Side-chain replacements in a nanobody directed at a DOD-type homing endonuclease domain

The target, from a DOD-type homing endonuclease domain-containing protein of the Patescibacteria group, has the sequence: MIRIFSQLLSKNDQRYIRWKKSLKNRPPPWNKGKNKNNDLGVKKISDTLKTKKIDNFKIWRENAKKLEIIPNSKKLLNQDEDLAFLTGLILGDGHLAKASRTEVLRITLGTDKPNLWKYAAKIVNRVFNKKPNIRKRKHSEAMDITIYQNNLAKRLFIPLGPKRKYKLKLPTWIWNNKIFLISALKGLFEAEGSFSIHLKTCTYNFAFRNFNTSLLLEVKKALILFGYHPEERKTAIRLRKRDEALSFKQLIKFRTFK

The starting binder is a nanobody (VHH) of 124 residues: QVQLVESGGSLVQPGGSLRLSCAASGRTSELVVVGWFRQAPGKEREFVAAINLILNRTNYADSAKGRFTLSRDNTKNTVYLQMNSLKPDDTAVYYCAAQLFYRNTGRPENYDYWGQGTQVTVSS

Modelled complex:
């Protein structure tokens, strides 16, 4: 692992590989073996290199951002299936807060779901162009996936601070595309969903549980758009019919990760 | 961005059978419902049958129950309407239609795409 600016990168990361290749375009140290006192051409070159040297790190940094070698927190996130999934996951189990100079995203997932938190860490890395910190909590069965970056709340369309203070909604760009809506539902249900069968009665229960009423209504509305008949409870949205619960499990590939 | 093409309409005798096809092309993965409507001369379009492609759930108008069967071939993006025990009252132009998201399947205004129609005539 090597730190490039504020980014810790492995040697296999495409950003590291591009960064390493860009180093051969850096200006060389000027005046190798000559000095400006004994050569008028060296003095002229020295003055030119001073000007270029002062500007070269700024130019290199801006080009590196363009080439995606280093993160660019001013760039909007790519609106794709990964961001849709991550948006749903953050609305369920994520926390956004102000940090001293940046913002922090923390996603807390159970240790009993190793395939989920490994997948989530990969998605965070792809979306933000930055490897997250992964830590098991000392006194609970939870894994924290953490990333610090500027403008997280604005770029995610998710407010900072306790989610209970807000009416939580999926961003409009997710609602406008069926594939993105399915990906966001996967994120929500992987975070806060459960699937169970009562064998004695042969009844099915695919539930999304959350205290935020606005988020429950968002989930209910999304399920209705596919023709499901969700049951609304005080803190849950549930699919209770066998064919609907099984269909939805397949639709979002519940607990299946590539 | 979706095109629907019906085929299989023809002239048949009362009591006969006919299979209509609705072939979908373009961005067909965005479809949630495929439905069949019909329109006899001088009448409004009426619902015949629909299938929810996500749930694989079918529903039929009362006039179609027991005689008509929907099926699908996902490899060809095609929905079939098998019509048995045909009656002169079944004479109409049959239209395939699709919804991008689920809504009440019996209402023509809830369908986002329509085919050109295929004529079915049932007469002696």
């Amino acid at each position: 692992m090597i730190r490039i600016f504020s980014q810790l990168l492995s040697k296999n990361d495409q950003r590291y590989i591009r960064w390493k290749k860009s180093l051969k375009n850096r200006p060389p140290p000027w005046n190798k073996g000559k000095n400006k006192n004994n050569d008028l051409g060296v003095k002229k070159i020295s003055d030119t290199l001073k000007t270029k040297k002062i500007d070269n790190f700024k130019i290199w940094r801006e080009n590196a951002k363009k080439l995606e070698i280093i993160p660019n927190s001013k760039k909007l996130l790519n609106q794709d299936e990964d961001l849709a999934f991550l948006t749903g996951l953050i609305l369920g189990d994520g926390h956004l807060a102000k940090a001293s100079r940046t913002e922090v995203l923390r996603i807390t997932l159970g240790t009993d779901k190793p395939n989920l938190w490994k997948y989530a860490a990969k998605i965070v890395n792809r979306v933000f162009n930055k490897k997250p910190n992964i830590r098991k909590r000392k006194h609970s069965e939870a894994m924290d996936i953490t990333i610090y970056q500027n403008n997280l709340a604005k770029r995610l369309f998710i407010p900072l601070g306790p989610k209970r203070k807000y009416k939580l909604k999926l961003p409009t760009w997710i609602w406008n595309n069926k594939i993105f809506l399915i990906s966001a539902l996967k994120g929500l249900f992987e975070a806060e969903g459960s699937f169970s069968i009562h064998l004695k009665t042969c009844t099915y229960n695919f539930a999304f549980r959350n205290f935020n009423t606005s988020l429950l209504l968002e989930v209910k509305k999304a399920l209705i758009l596919f023709g499901y008949h969700p049951e609304e409870r005080k803190t849950a949205i549930r699919l209770r019919k066998r064919d609907e619960a099984l269909s939805f499990k397949q639709l979002i590939k519940f607990r299946t990760f590539k | 961005q979706v095109q629907l093409v019906e085929s299989g309409g023809s002239l048949v005798q009362p009591g006969g059978s006919l299979r209509l096809s609705c072939a979908a092309s373009g961005r067909t993965s965005e479809l949630v419902v495929v439905g069949w409507f019909r329109q006899a001369p001088g009448k409004e379009r009426e619902f015949v049958a629909a299938i929810n492609l996500i749930l694989n759930r079918t529903n039929y108008a009362d006039s179609a129950k027991g005689r008509f069967t929907l099926s699908r071939d996902n490899t060809k993006n095609t929905v079939y309407l098998q019509m048995n025990s045909l009656k002169p009252d079944d004479t109409a132009v049959y239209y395939c239609a699709a919804q991008l998201f689920y809504r009440n399947t019996g209402r023509p205004e809830n369908y986002d795409y329509w085919g050109q129609g295929t004529q079915v005539t049932v007469s002696s």

Residues are numbered sequentially along each chain, without an antibody numbering scheme. The site centres on target residues L225, F226, G227 and Y228, where a helix runs into a loop. On one side lie N177, K178, I179 and L181, and on the other a helix bearing D243, E244, S247 and L251. All structures and changes in binding described here come from calculations on modelled complexes, and none has been measured.

In the starting design, CDR1 forms hydrogen bonds to target K178 through the backbone of S29 and L31, while its V32 rests against target F226. In CDR2, N52 bonds to the backbone of F226, I54 and L55 lie against the surface around Y228, and R57 forms salt bridges with target D243 and E244. In CDR3, F101 meets target K178 and L225, and Y102 covers F226 and G227 while pairing backbone to backbone with L225. Each mutant is made from the best design so far and compared with it.

The first mutant, N110E in CDR3, is predicted to strengthen binding. Neither asparagine nor glutamate holds a lasting contact with the target, so the contacts do not explain the gain. A negative charge might be favourable near a target so rich in lysine and arginine, but this is conjecture. E110 is carried forward.

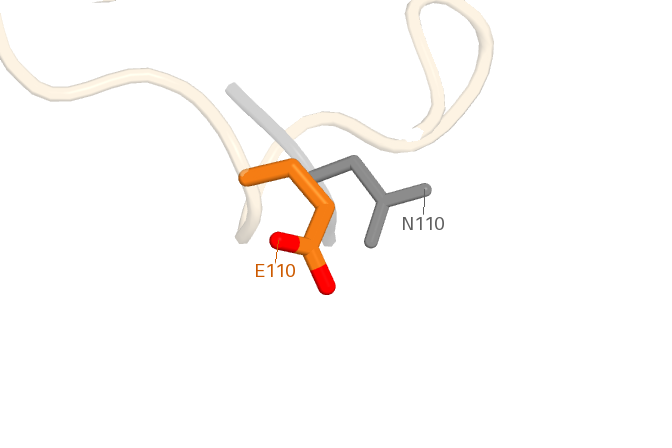
The N110E replacement, with no target residue near enough to be drawn; close-ups show the old side chain in gray, the new one in orange and target residues in blue. Throughout, dashed lines are the polar contacts of just the one model drawn; a bond that most other predictions lack is treated as absent in the text.

R103F, also in CDR3, is expected to reduce affinity greatly. The arginine has no stable partner, whereas the phenylalanine lies against I2, K11 and Y16 near the target's N-terminus. New contact is therefore no guarantee of a better interface, and the contacts alone do not account for the loss. R103 is retained.

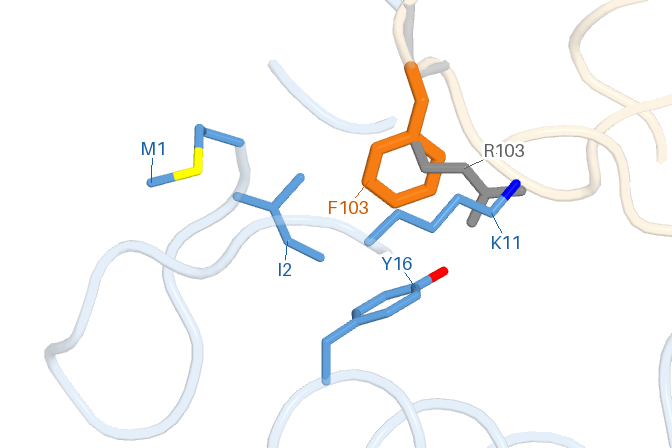
R103F with target M1, I2, K11 and Y16, the old binder superimposed on the new pose.

With S29D in CDR1, predicted binding is essentially unchanged. Serine and aspartate both bond to target K178 through the binder's backbone, an interaction that needs no particular side chain, and the new carboxylate finds no partner of its own. The replacement is not adopted.

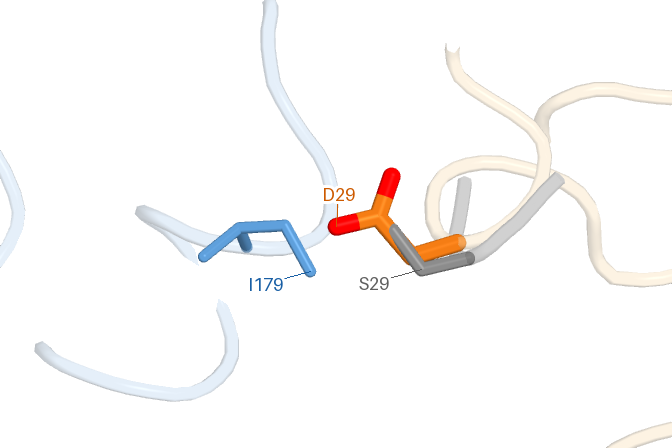
S29D beside target I179.

At the next position along CDR1, E30L is expected to enhance affinity. The glutamate only grazes target N177 and K178. Leucine keeps this light contact and extends it to I179, and its branched, nonpolar side chain plausibly suits an isoleucine neighbour better than a carboxylate does. L30 joins E110 in the best design so far.

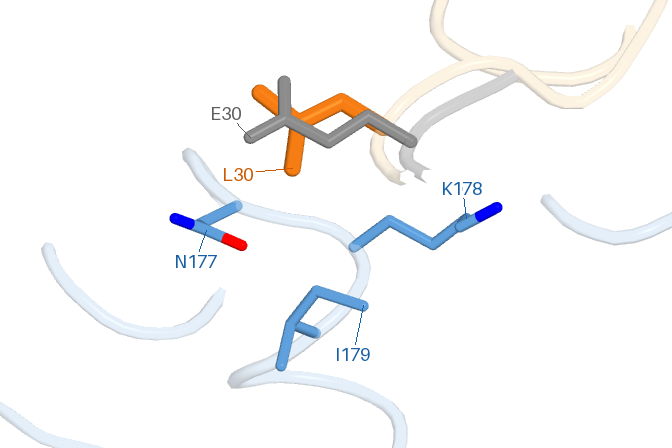
E30L with target N177, K178 and I179.

R27Q leaves predicted binding about the same. In CDR1, R27 just brushes target N177, and the shorter, neutral glutamine loses even that. The position appears to contribute little from the rim of the interface, and the arginine stays.

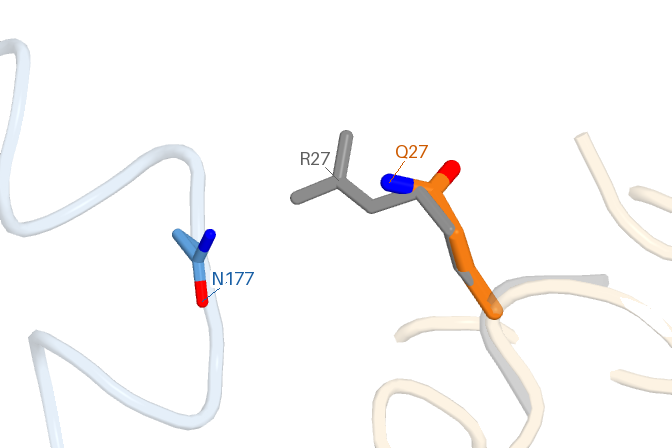
R27Q beside target N177.

L30P is predicted to weaken binding. Proline sits more closely against target I179 than leucine does, and the backbones of binder residues 30 and 100 gain hydrogen bonds to target K178. However, the bonds from S29 and L31 to that lysine disappear, as does the contact between binder F101 and target L181. Proline restricts the backbone, and it probably reshapes CDR1 into a less favourable arrangement around K178. Leucine is kept.

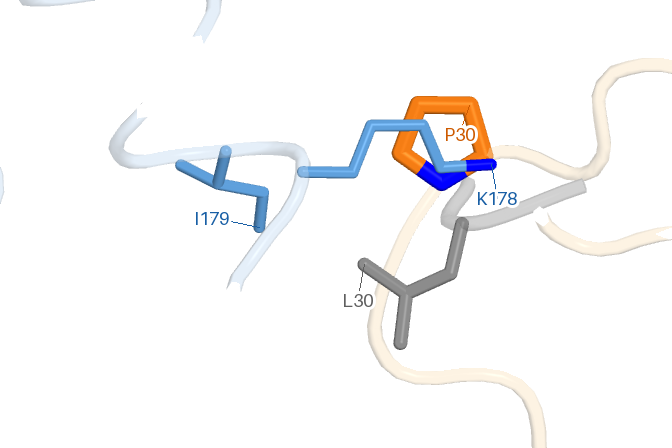
L30P with target K178 and I179, the old binder superimposed on the new pose.

For the CDR2 double mutant L55K/R57H, predicted binding is sharply reduced, and the model no longer places the nanobody reliably. Before the change, L55 lies against target G227, Y228 and E244, and R57 pairs with D243 and E244. Lysine puts a charge into a partly aromatic contact, while histidine is shorter than arginine and mostly uncharged, making it a poor partner for the acidic residues. Either could be responsible, and both are discarded.

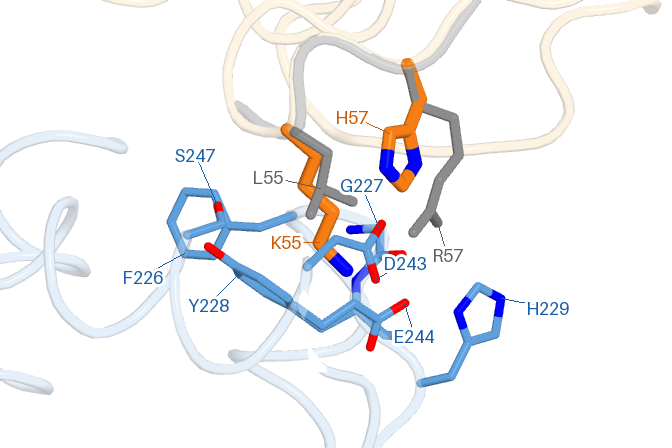
L55K/R57H superimposed on the earlier design's pose, with target F226, G227, Y228, H229, D243, E244 and S247.

S29W is expected to reduce affinity. Tryptophan preserves the backbone bond that serine makes to target K178 and adds contact with I179, so no lost interaction explains the result. The large ring may simply be awkward to accommodate at this edge of CDR1. The design keeps its serine.

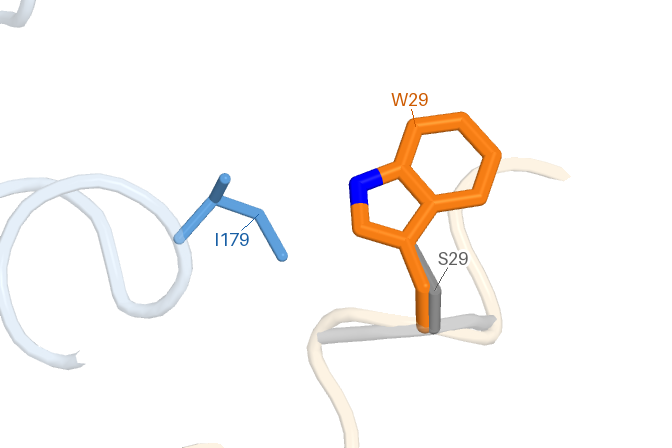
S29W beside target I179, the old binder superimposed on the new pose.

The pair L55P/F101L is predicted to weaken binding severely, leaving no dependable model of the complex. In the best design so far, F101 in CDR3 fits among target K178, L181, L225 and F226, a largely hydrophobic recess that the smaller leucine would probably fill less well. Proline at 55 shortens the side chain that meets G227, Y228 and E244, and may also distort CDR2. The two effects cannot be separated, and neither replacement is kept.

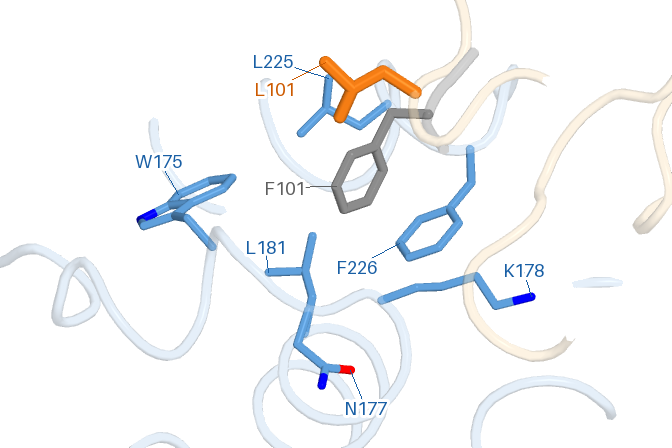
F101L from the L55P/F101L mutant, superimposed on the earlier design's pose, with target W175, N177, K178, L181, L225 and F226.

V32L adds a single carbon to CDR1, and predicted binding is greatly reduced. Valine touches target K178 and F226, whereas leucine touches only F226. Binder I54 also loses contact with target Y228, and new hydrogen bonds from the L30 backbone to target K178 and from R57 to target H229 do not compensate. These shifts suggest a tight space in which a longer side chain displaces its neighbours. V32 remains.

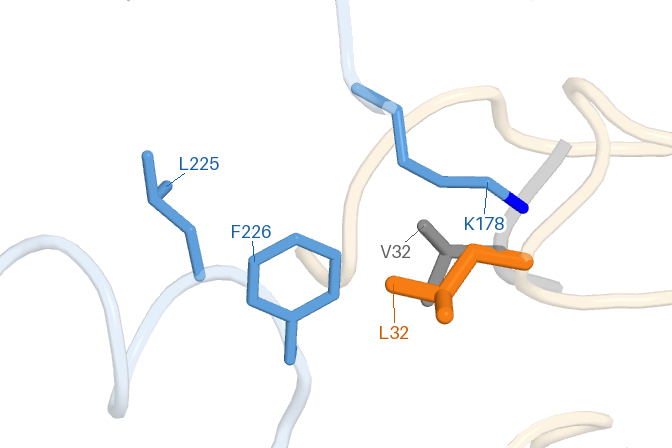
V32L with target K178, L225 and F226.

R57H/F101D is expected to lower affinity drastically, and the resulting complex is too uncertain for contacts to be assigned. The mutant removes both the arginine that pairs with target D243 and E244 and the ring that sits among K178, L181, L225 and F226. Although aspartate might attract K178, burying its charge beside the hydrophobic residues is likely to be costly. The blame again cannot be divided, and R57 and F101 stay in place.

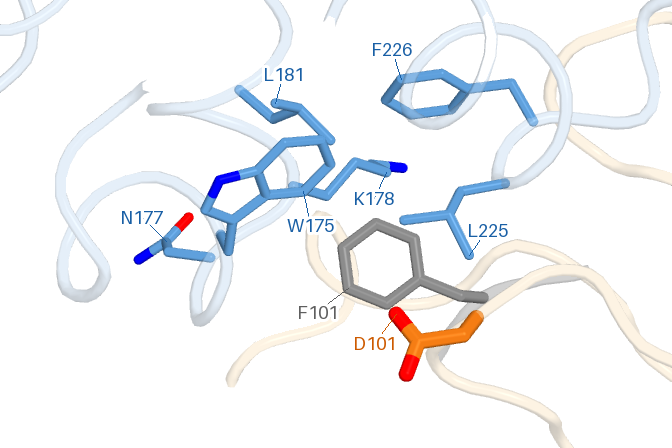
F101D from the R57H/F101D mutant, superimposed on the earlier design's pose, with target W175, N177, K178, L181, L225 and F226.

In CDR3, Y102S is predicted to weaken binding markedly. Serine maintains the backbone pairing with target L225 but gives up the tyrosine's contact with F226 and G227. Glycine has no side chain and leaves a flat surface for a ring to cover, so the loss most likely reflects this missing packing. The tyrosine is retained.

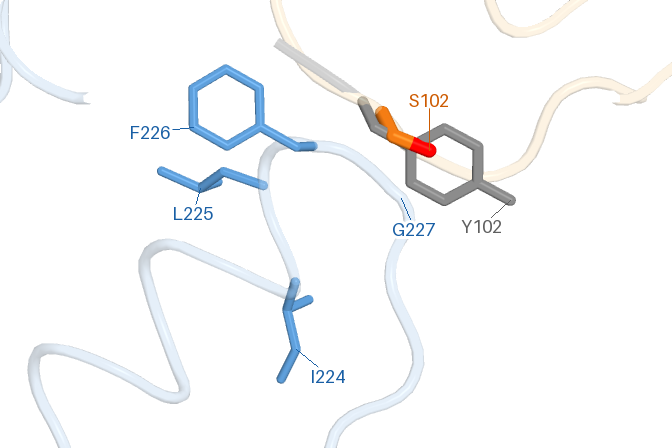
Y102S with target I224, L225, F226 and G227.

S29D is now made in the design carrying L30, and predicted binding is improved. The contact is once more a backbone bond to target K178 both before and after, which does not explain the gain. The earlier S29D mutant, which showed no clear change, differs only in having glutamate at 30. One possibility is that a small acidic residue near K178 helps only when it has no second negative charge next door. D29 is carried forward.

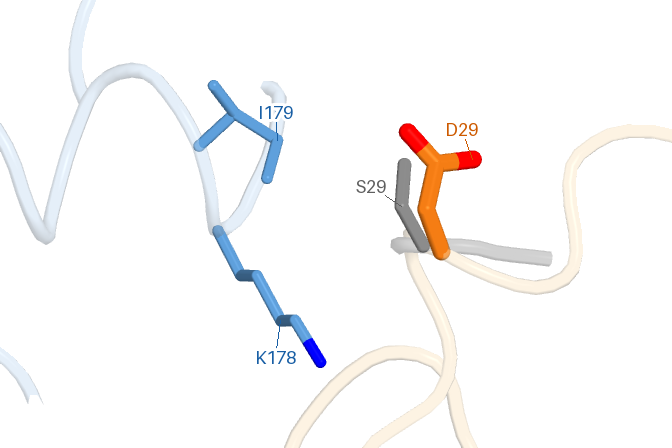
S29D with target K178 and I179.

The CDR3 pair R103F/T105I is expected to enhance affinity. Where R103 has no stable contact, F103 lies against target L9, K11, Y16 and L225, and binder E110 now reaches the target, bonding to S10 and to the backbone of K11. Neither threonine nor isoleucine at 105 keeps a contact. In the earlier R103F mutant, with its large predicted loss, the ring touches I2 and misses L9 and L225, so here it may have found a better hydrophobic seat. I105 could shape the loop, but D29 and L30 also distinguish the two mutants, and the gain cannot be assigned to either replacement alone. Both are adopted.

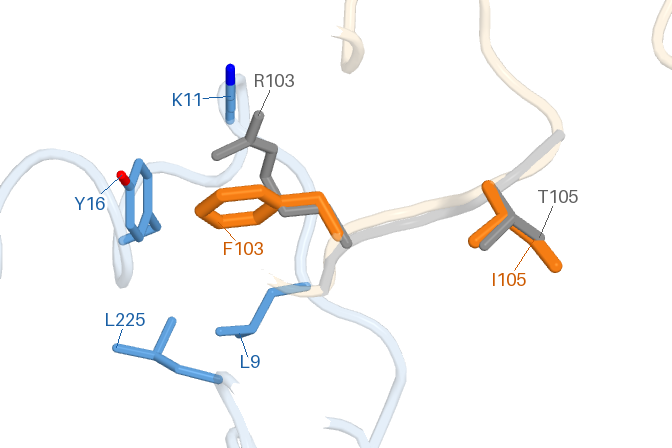
R103F/T105I with target L9, K11, Y16 and L225, the old binder superimposed on the new pose.

This mutant, S29D/E30L/R103F/T105I/N110E relative to the start, is the best design overall. Its modelled interface is confident and its predicted binding is far stronger than that of the starting nanobody. Its sequence is: QVQLVESGGSLVQPGGSLRLSCAASGRTDLLVVVGWFRQAPGKEREFVAAINLILNRTNYADSAKGRFTLSRDNTKNTVYLQMNSLKPDDTAVYYCAAQLFYFNIGRPEEYDYWGQGTQVTVSS

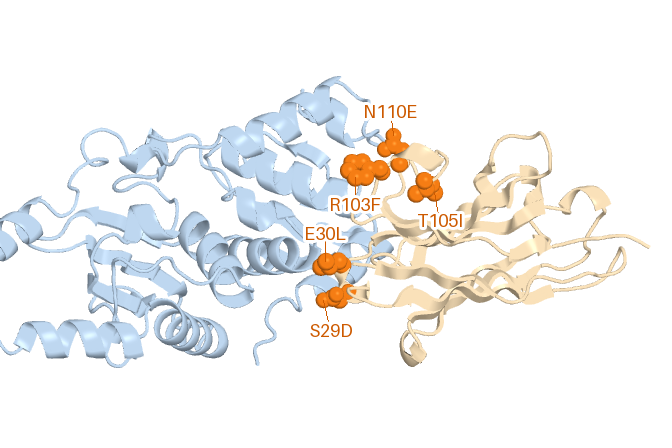
The final complex, with the target in pale blue, the binder in pale orange and the side chains that differ from the start as orange spheres.

For this target, the predictions favour a binder that preserves close packing around L225 to Y228. Binder position 32 prefers the compact valine against target F226, and position 102 an aromatic ring over F226 and G227. F101 in the hydrophobic recess, L55 beside target Y228 and R57 at the acidic D243 and E244 also appear worth keeping, although they are only ever replaced in pairs. N52 and I54 contribute further contacts but are untested. CDR1 is best served by a backbone that bonds to target K178, with aspartate at 29 accompanied by leucine at 30.

The predictions also favour extending CDR3 onto the target's N-terminal region from L8 to Y16. In the final model, F103 supplies nonpolar contact there, N104 pairs with the backbone of target L9, and the acidic E110 and D112 engage target S10 and K11, the aspartate through a salt bridge to the lysine. F103 is favoured only in the company of I105, D29 and L30. The replacements to avoid are tryptophan at 29, proline at 30, a longer side chain at 32, a small one at 102, and combinations that strip away the native side chains at 55, 57 and 101.